# Fitting a minibinder to a glycerophosphodiester phosphodiesterase

The chosen site on the glycerophosphodiester phosphodiesterase of *Caldanaerobacter subterraneus* subsp. *tengcongensis* mixes hydrophobic side chains, charged groups and exposed loop backbone. A binder must cover the nonpolar parts while compensating any polar groups that it strips of water. Binding outcomes here come from the quality of computed structures, and neither has been checked by experiment.

Target sequence: MKTLVIAHRGDSKNVPENTIAAFKRAMELGADGIELDVQLTKDGHLVVIHDETVDRTTNGEGFVKDFTLEEIKKLDAGIKFGEKFAGERIPTLYEVFELIGDKDFLVNIEIKSGIVLYPGIEEKLIKAIKEYNFEERVIISSFNHYSLRDVKKMAPHLKIGLLYQCGLVEPWHMALRMEAYSLHPFYFNIIPELVEGCKKNGVKLFPWTVDRKEDMERMIKAGVDGIITDDPETLINLVRKGG

Starting minibinder, 77 residues: SIIYIQLGHLEDSNGIFIEVFEIELDNGEIYYLLAYSDGEEFVEFVSDSLDEVLEELGKYVPEQIVEYIKKYIEKYQ

The predicted pose of the binder on its target:
């Protein structure tokens, strides 16, 4: 059994999260895919950043929604992580797709539509996926299950993954109701009953964010379909040794 | 079987996670689940009253957040 290695915001342990450098490093290490977060700029461009503001990961300040693409591209997304990464930029989703090209590489795209709402992001995301021929290489995830319902309605053949944190009983029923490809639970939820039930019902499991080696080993042993981690290098080594 | 339907959620950059689910049981009973986390504390609360769930949420978050969740649920009903 092959557990997929999914690099959370790229190789984010060693490289600034959600940057081209972090994604490129994850590919170089041999990860099976990346996970990234999308939001919209003021002028409607899909950009890759986790927080609703730019403050934590850049030298700038303010809400993503209040920057144009031109403005947000001026921010340094690497300098706060380390001086050798100075000059890293907030990527567009299109730049990430261009980096990957035609490679057999999974992209788990998280729609960030919470306290800041992004009208039209679902349609824009679907359009970008189609333009770059990524339909078979993406999983669209979100904590906003209504967004995923809308994606599925507009593009029924795209894979969706339901993010959730709390303990749910037999959550594969929720996934089947939504026609979801996968469940993306917080990793504390991974117990044998969950894995067995999802397997029997054809629902994939991608727990997050699994960064401790002992927890990675436990997830691999449990037989989850993939693991979302900030430390893909350690996980790759464990999967190769276990497999 | 037991089926969860997400009614509302909130994730913010401070590590606050709020999830509100409707729980549908085989016998036709409906319950509501509140799950709240701030990264240090995890709270789960179940009631057959959505109003009680929202009231419980108010013990952990400002009124503005409770109103956000309430409007979120109403928007998609």

Each variant is made from the best design so far, called the parent, and compared with it. Substitutions are always in the binder.

## 1. Gln6→His and Glu19→Leu

Gln6, in strand 1, hydrogen-bonds to the backbone of target Phe143 and His145. Glu19, in strand 2, does likewise at target Gln165 and Cys166.

The variant is predicted to bind far more weakly and is dropped. It has no reliable modelled pose. Leucine's side chain cannot form hydrogen bonds, which may matter, but either substitution could be responsible.

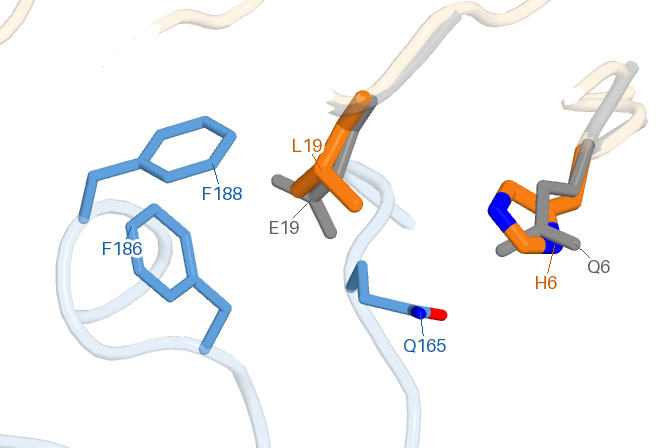
Glu19→Leu and Gln6→His near target Gln165, Phe186 and Phe188, with the parent overlaid on the new pose (old side chains gray, new ones orange, target residues blue). The close-ups each come from a single predicted structure, whose polar contacts are dashed; a bond that most other predictions lack is treated as absent in the text.

## 2. Glu11→Lys and Ser13→Asp

Glu11, in strand 1, forms a salt bridge with target Lys112 but lies near target Glu110. Ser13, in a loop, grazes target Asp51 and Glu52.

Predicted binding is about the same, so the parent stays. Lys11 rests against target Phe143, while Asp13 brings a like charge near target Asp51. The salt bridge appears dispensable, or its loss is offset.

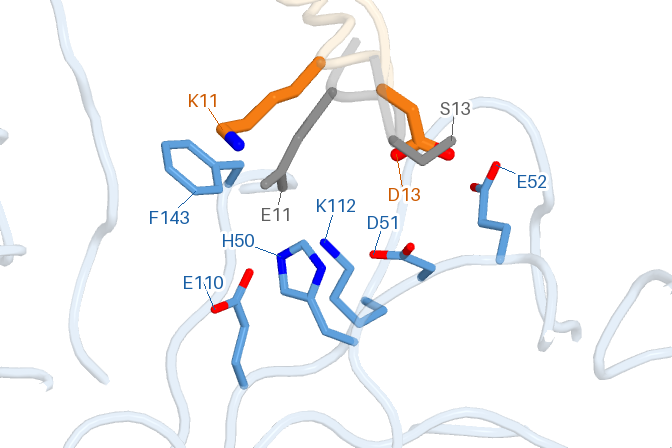
Glu11→Lys and Ser13→Asp among target Asp51, Glu52, Glu110, Lys112 and Phe143.

## 3. Gln6→His and Tyr72→Trp

Gln6 bonds to the target backbone, while Tyr72, in helix 2, hydrogen-bonds to target Asn144 and leans on target Tyr146.

The pair leaves predicted binding essentially unchanged and is not kept. His6 retains the bond to target Phe143, and Trp72 contacts target Gly114, Leu117 and Asn144. Since His6 is tolerated here, Glu19→Leu becomes the likelier cause of the loss in variant 1.

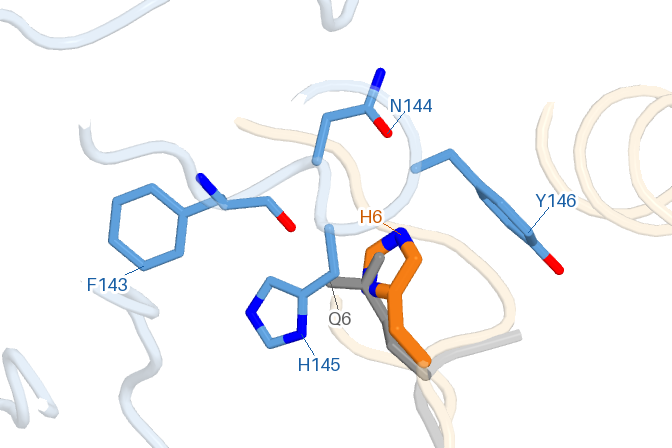
Gln6→His beside target Phe143, Asn144, His145 and Tyr146.

## 4. His9→Ile and Phe17→Met

His9, in strand 1, hydrogen-bonds to the backbone of target Ser113 and touches target Phe143 and Asn144. Phe17, in strand 2, lies against target Phe143 and Gln165.

This variant is predicted to bind slightly more tightly and becomes the parent. Both new side chains keep those neighbors. Ile9 gives up the hydrogen bond, but binder Glu11 gains one to target Ser113. Nonaromatic side chains may fit better here, though neither substitution can be credited alone.

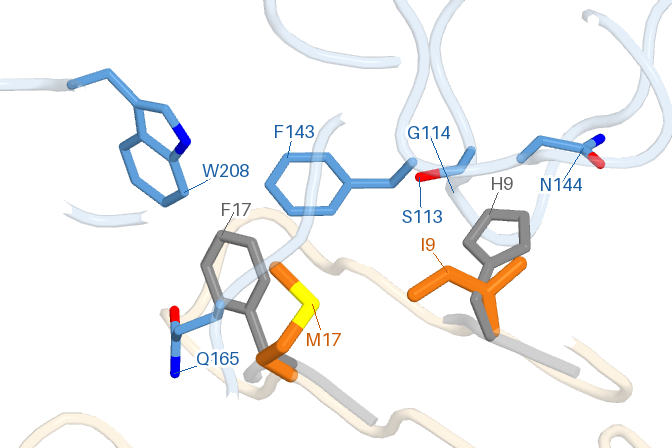
His9→Ile and Phe17→Met with target Ser113, Phe143, Asn144 and Gln165.

## 5. Ser13→His and Ala35→Met

Ser13 only brushes target Asp51, and Ala35, in strand 3, sits against target Cys166.

The result is predicted to bind far more weakly and is discarded. His13 hydrogen-bonds to target Glu52 and Met35 reaches target Gln165, but binder Ile9 loses contact with target Ser113 and Asn144. The added bulk may shift the binder, gaining local contacts at the expense of others.

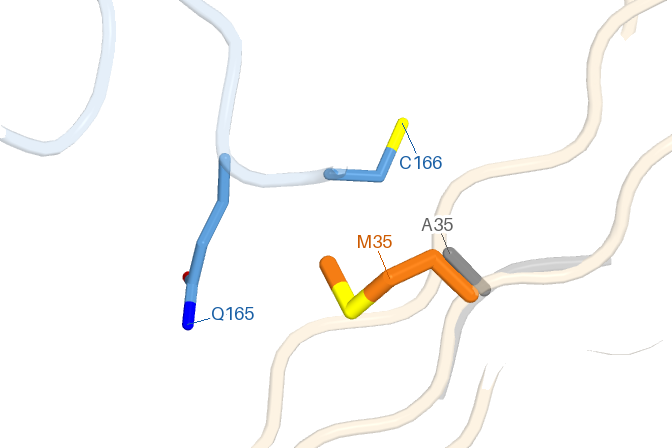
Ala35→Met beside target Gln165 and Cys166.

## 6. Met17→Gln and Glu24→Tyr

Met17 contacts target Phe143 and Gln165. Farther along strand 2, Glu24 scarcely reaches target Arg177.

With these substitutions the design is predicted to bind more weakly, and the parent stands. Gln17 keeps the same neighbors, and Tyr24 makes no consistent target contact. Placing a polar amide against target Phe143 may carry a desolvation cost, although Tyr24 could also contribute.

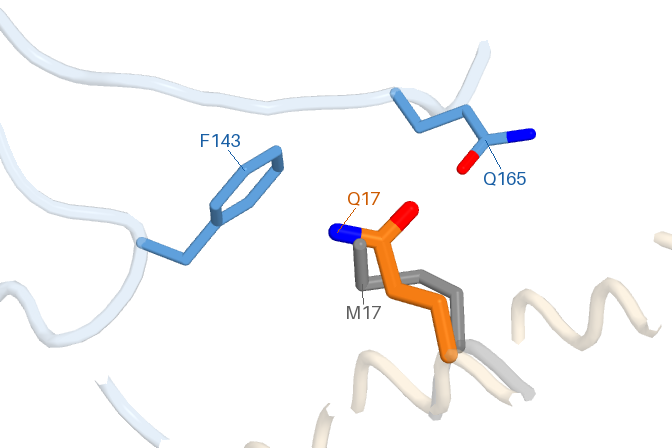
Met17→Gln with target Phe143 and Gln165.

## 7. Gln6→Tyr and Ala35→Lys

Gln6 supplies hydrogen bonds to the target backbone, and the methyl group of Ala35 meets target Cys166.

Predicted binding is far weaker, and both substitutions are dropped. No trustworthy pose emerges, so contacts cannot explain the loss. Crowding by either larger side chain is plausible.

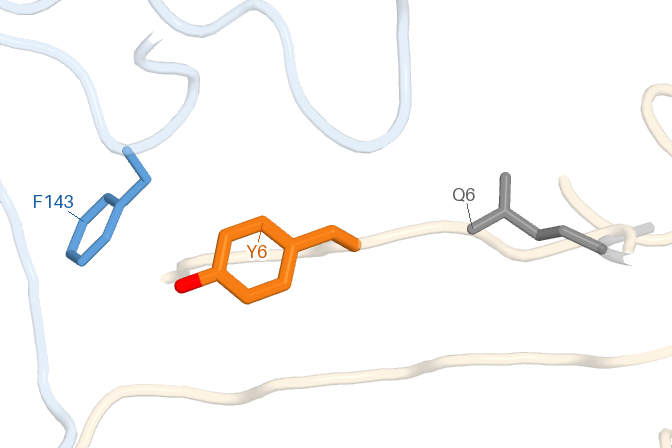
Gln6→Tyr near target Phe143, with the parent overlaid on the new pose.

## 8. Leu10→Tyr and Ala35→Met

Leu10, in strand 1, covers target Gly114 and Ile115, while Ala35 adjoins target Cys166.

The variant is predicted to bind more weakly and is set aside. Tyr10 keeps only target Ile115, and Met35 again spans target Gln165 and Cys166. All three variants that enlarge Ala35 have lost ground, suggesting limited room, though each carries a second substitution.

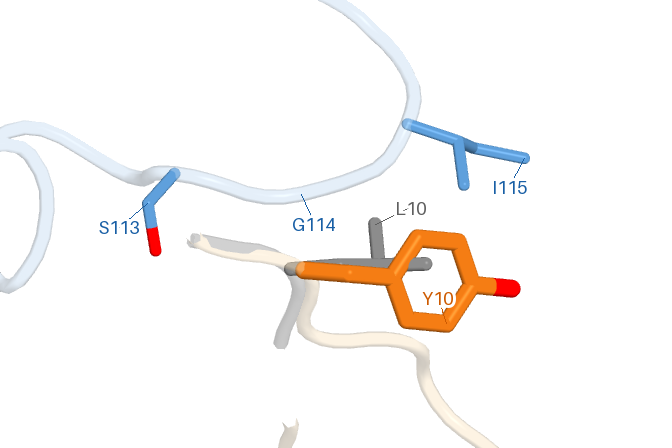
Leu10→Tyr beside target Ser113, Gly114 and Ile115.

## 9. Glu11→Lys and Tyr72→Phe

In this parent, Glu11 pairs with target Lys112, hydrogen-bonds to target Ser113 and sits near target Glu110 and Phe143. Tyr72 hydrogen-bonds to target Asn144.

Together the substitutions give a design predicted to bind more tightly, and it becomes the parent. Lys11 touches target Phe143 but lies near the like-charged target Lys112. Phe72 rests on target Asn144 and Tyr146.

The contacts do not readily explain the gain, since polar bonds are lost. Lys11 brought no evident benefit in variant 2, so shedding the tyrosine hydroxyl may help, but neither substitution is isolated.

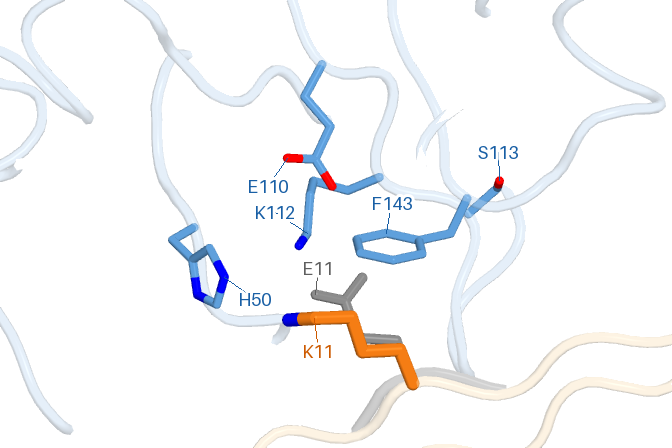
Glu11→Lys among target Glu110, Lys112, Ser113 and Phe143.

## 10. Ile2→Val and Ser13→Asn

Ile2, in strand 1, lies on target Val169, and Ser13 skims target Glu52.

Predicted binding hardly moves, and the parent is retained. The shorter Val2 makes only glancing contact, while Asn13 meets target Asp51. These contacts may matter little, or their effects may cancel.

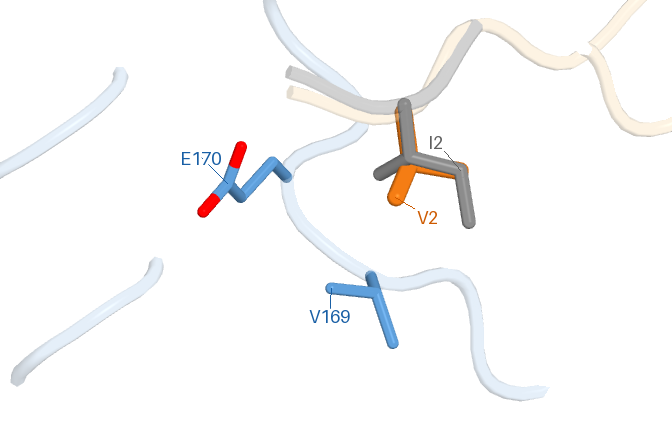
Ile2→Val near target Val169 and Glu170.

## 11. Ser13→Asp and Met17→Ile

Ser13 has only marginal contact with target Glu52, while Met17 touches target Phe143 and Gln165.

Predicted to bind slightly more tightly, this variant becomes the parent. Asp13 forms a salt bridge with target Lys112 and a hydrogen bond to the backbone of target Glu52, despite nearby acidic side chains. Ile17 keeps target Gln165. Binder Lys11 no longer lies close to target Lys112, so better charge pairing may help, as may the shape of isoleucine.

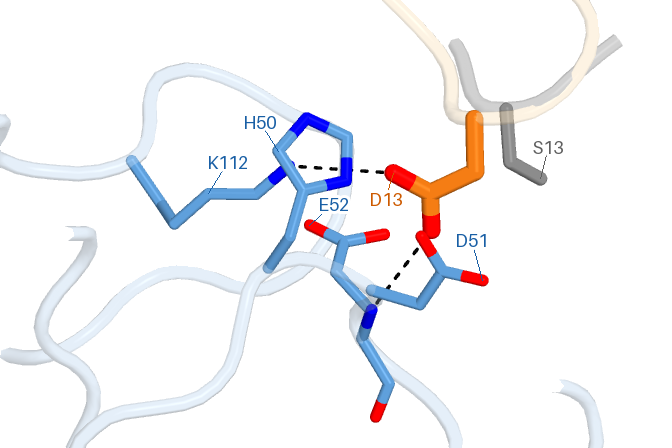
Ser13→Asp with target His50, Asp51, Glu52 and Lys112.

## 12. Asp13→Ser and Gln64→Glu

Asp13 holds the salt bridge to target Lys112. Gln64, in helix 2, has no lasting target contact.

There is little change in predicted binding, so the parent stays. Ser13 touches target Asp51 and hydrogen-bonds to target Glu52, while Glu64 remains unengaged. The salt bridge seems to offer little net benefit, hinting that Ile17 contributed to the previous gain.

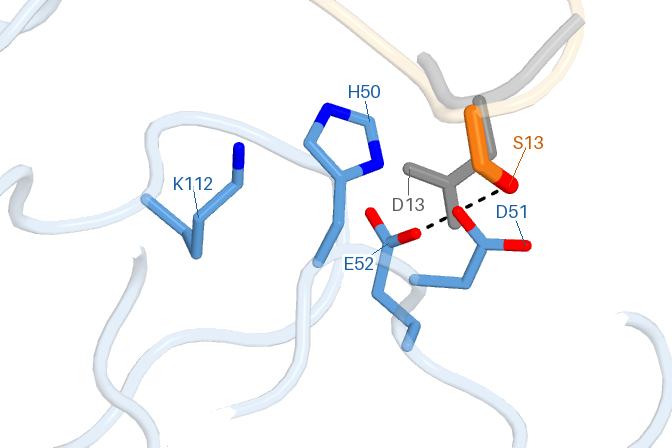
Asp13→Ser with target His50, Asp51, Glu52 and Lys112.

## 13. Ile2→Tyr and Ile17→Val

Ile2 contacts target Val169, and Ile17 contacts target Gln165.

The variant is predicted to bind about as tightly as the parent and is not adopted. Each new side chain keeps the same partner, suggesting some freedom in size at both positions.

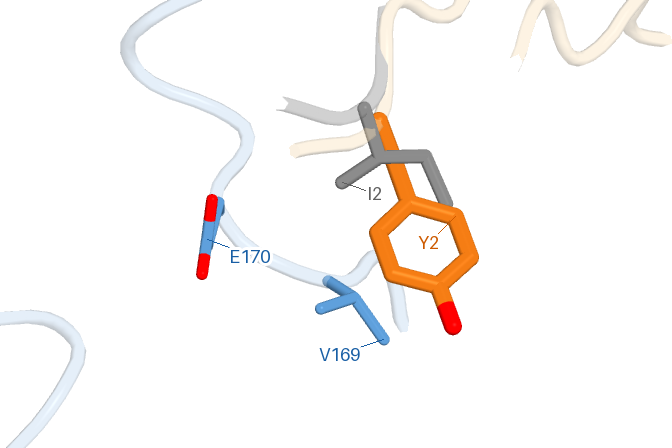
Ile2→Tyr near target Val169 and Glu170.

## 14. Ser37→Leu and Phe42→Asn

Ser37, in strand 3, and Phe42, in strand 4, both lightly touch target Gln165.

This design is predicted to bind more weakly, leaving the parent in place. Leu37 settles against target Gln165, while Asn42 stays marginal. The contacts offer no clear reason for the loss, although asparagine generally suits a strand less well than phenylalanine does.

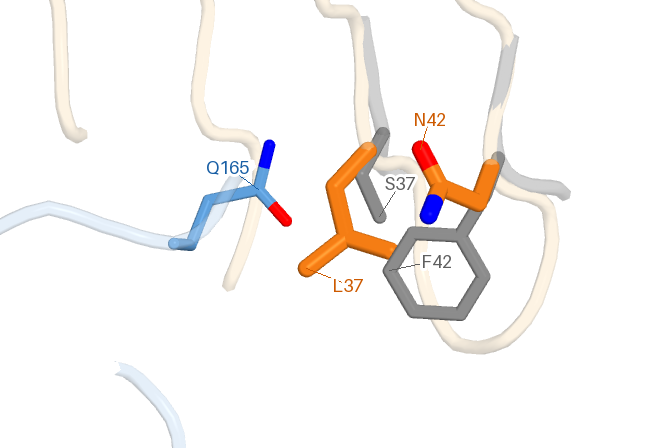
Ser37→Leu and Phe42→Asn around target Gln165.

## What the target asks of a binder

The best design is variant 11, which carries His9→Ile, Glu11→Lys, Ser13→Asp, Phe17→Ile and Tyr72→Phe. It is predicted to bind far more tightly than the starting design, with a confidently modelled interface.

Final sequence: SIIYIQLGILKDDNGIIIEVFEIELDNGEIYYLLAYSDGEEFVEFVSDSLDEVLEELGKYVPEQIVEYIKKFIEKYQ

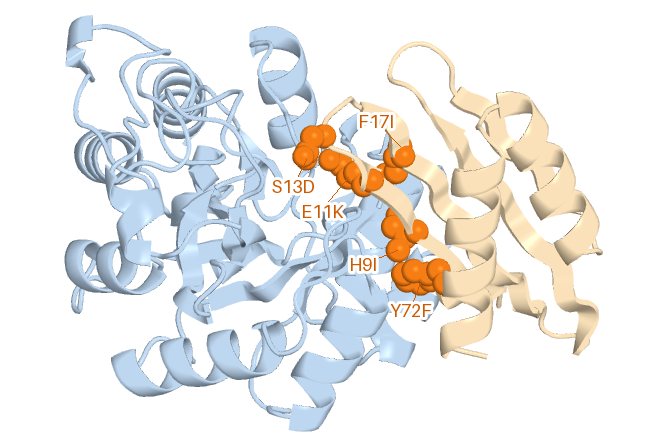
The final complex, with the target pale blue, the binder pale orange and side chains that differ from the start as orange spheres.

The predictions favor keeping polar side chains that bond to the target's backbone: binder Gln6 at target Phe143 and His145, and especially binder Glu19 at target Gln165 and Cys166. Binder Tyr4 and Glu44 also bond to backbone, and binder Phe21 and Tyr76 add aromatic packing, but these four are untested.

Around those bonds, the predictions favor nonpolar packing: binder Ile9 on target Phe143, binder Leu10 on target Ile115, an aliphatic residue at binder position 17 beside target Gln165, and binder Phe72 on target Tyr146. Binder positions 2, 11 and 13 accept more than one kind of side chain, and neither salt bridge to target Lys112 appears essential.

In the binder, the predictions argue against enlarging Ala35 or introducing Leu19. They also cast doubt on Tyr6, Tyr10, His13, Gln17 with Tyr24, and Leu37 with Asn42. Because every variant changes two residues, each single-position preference remains an inference.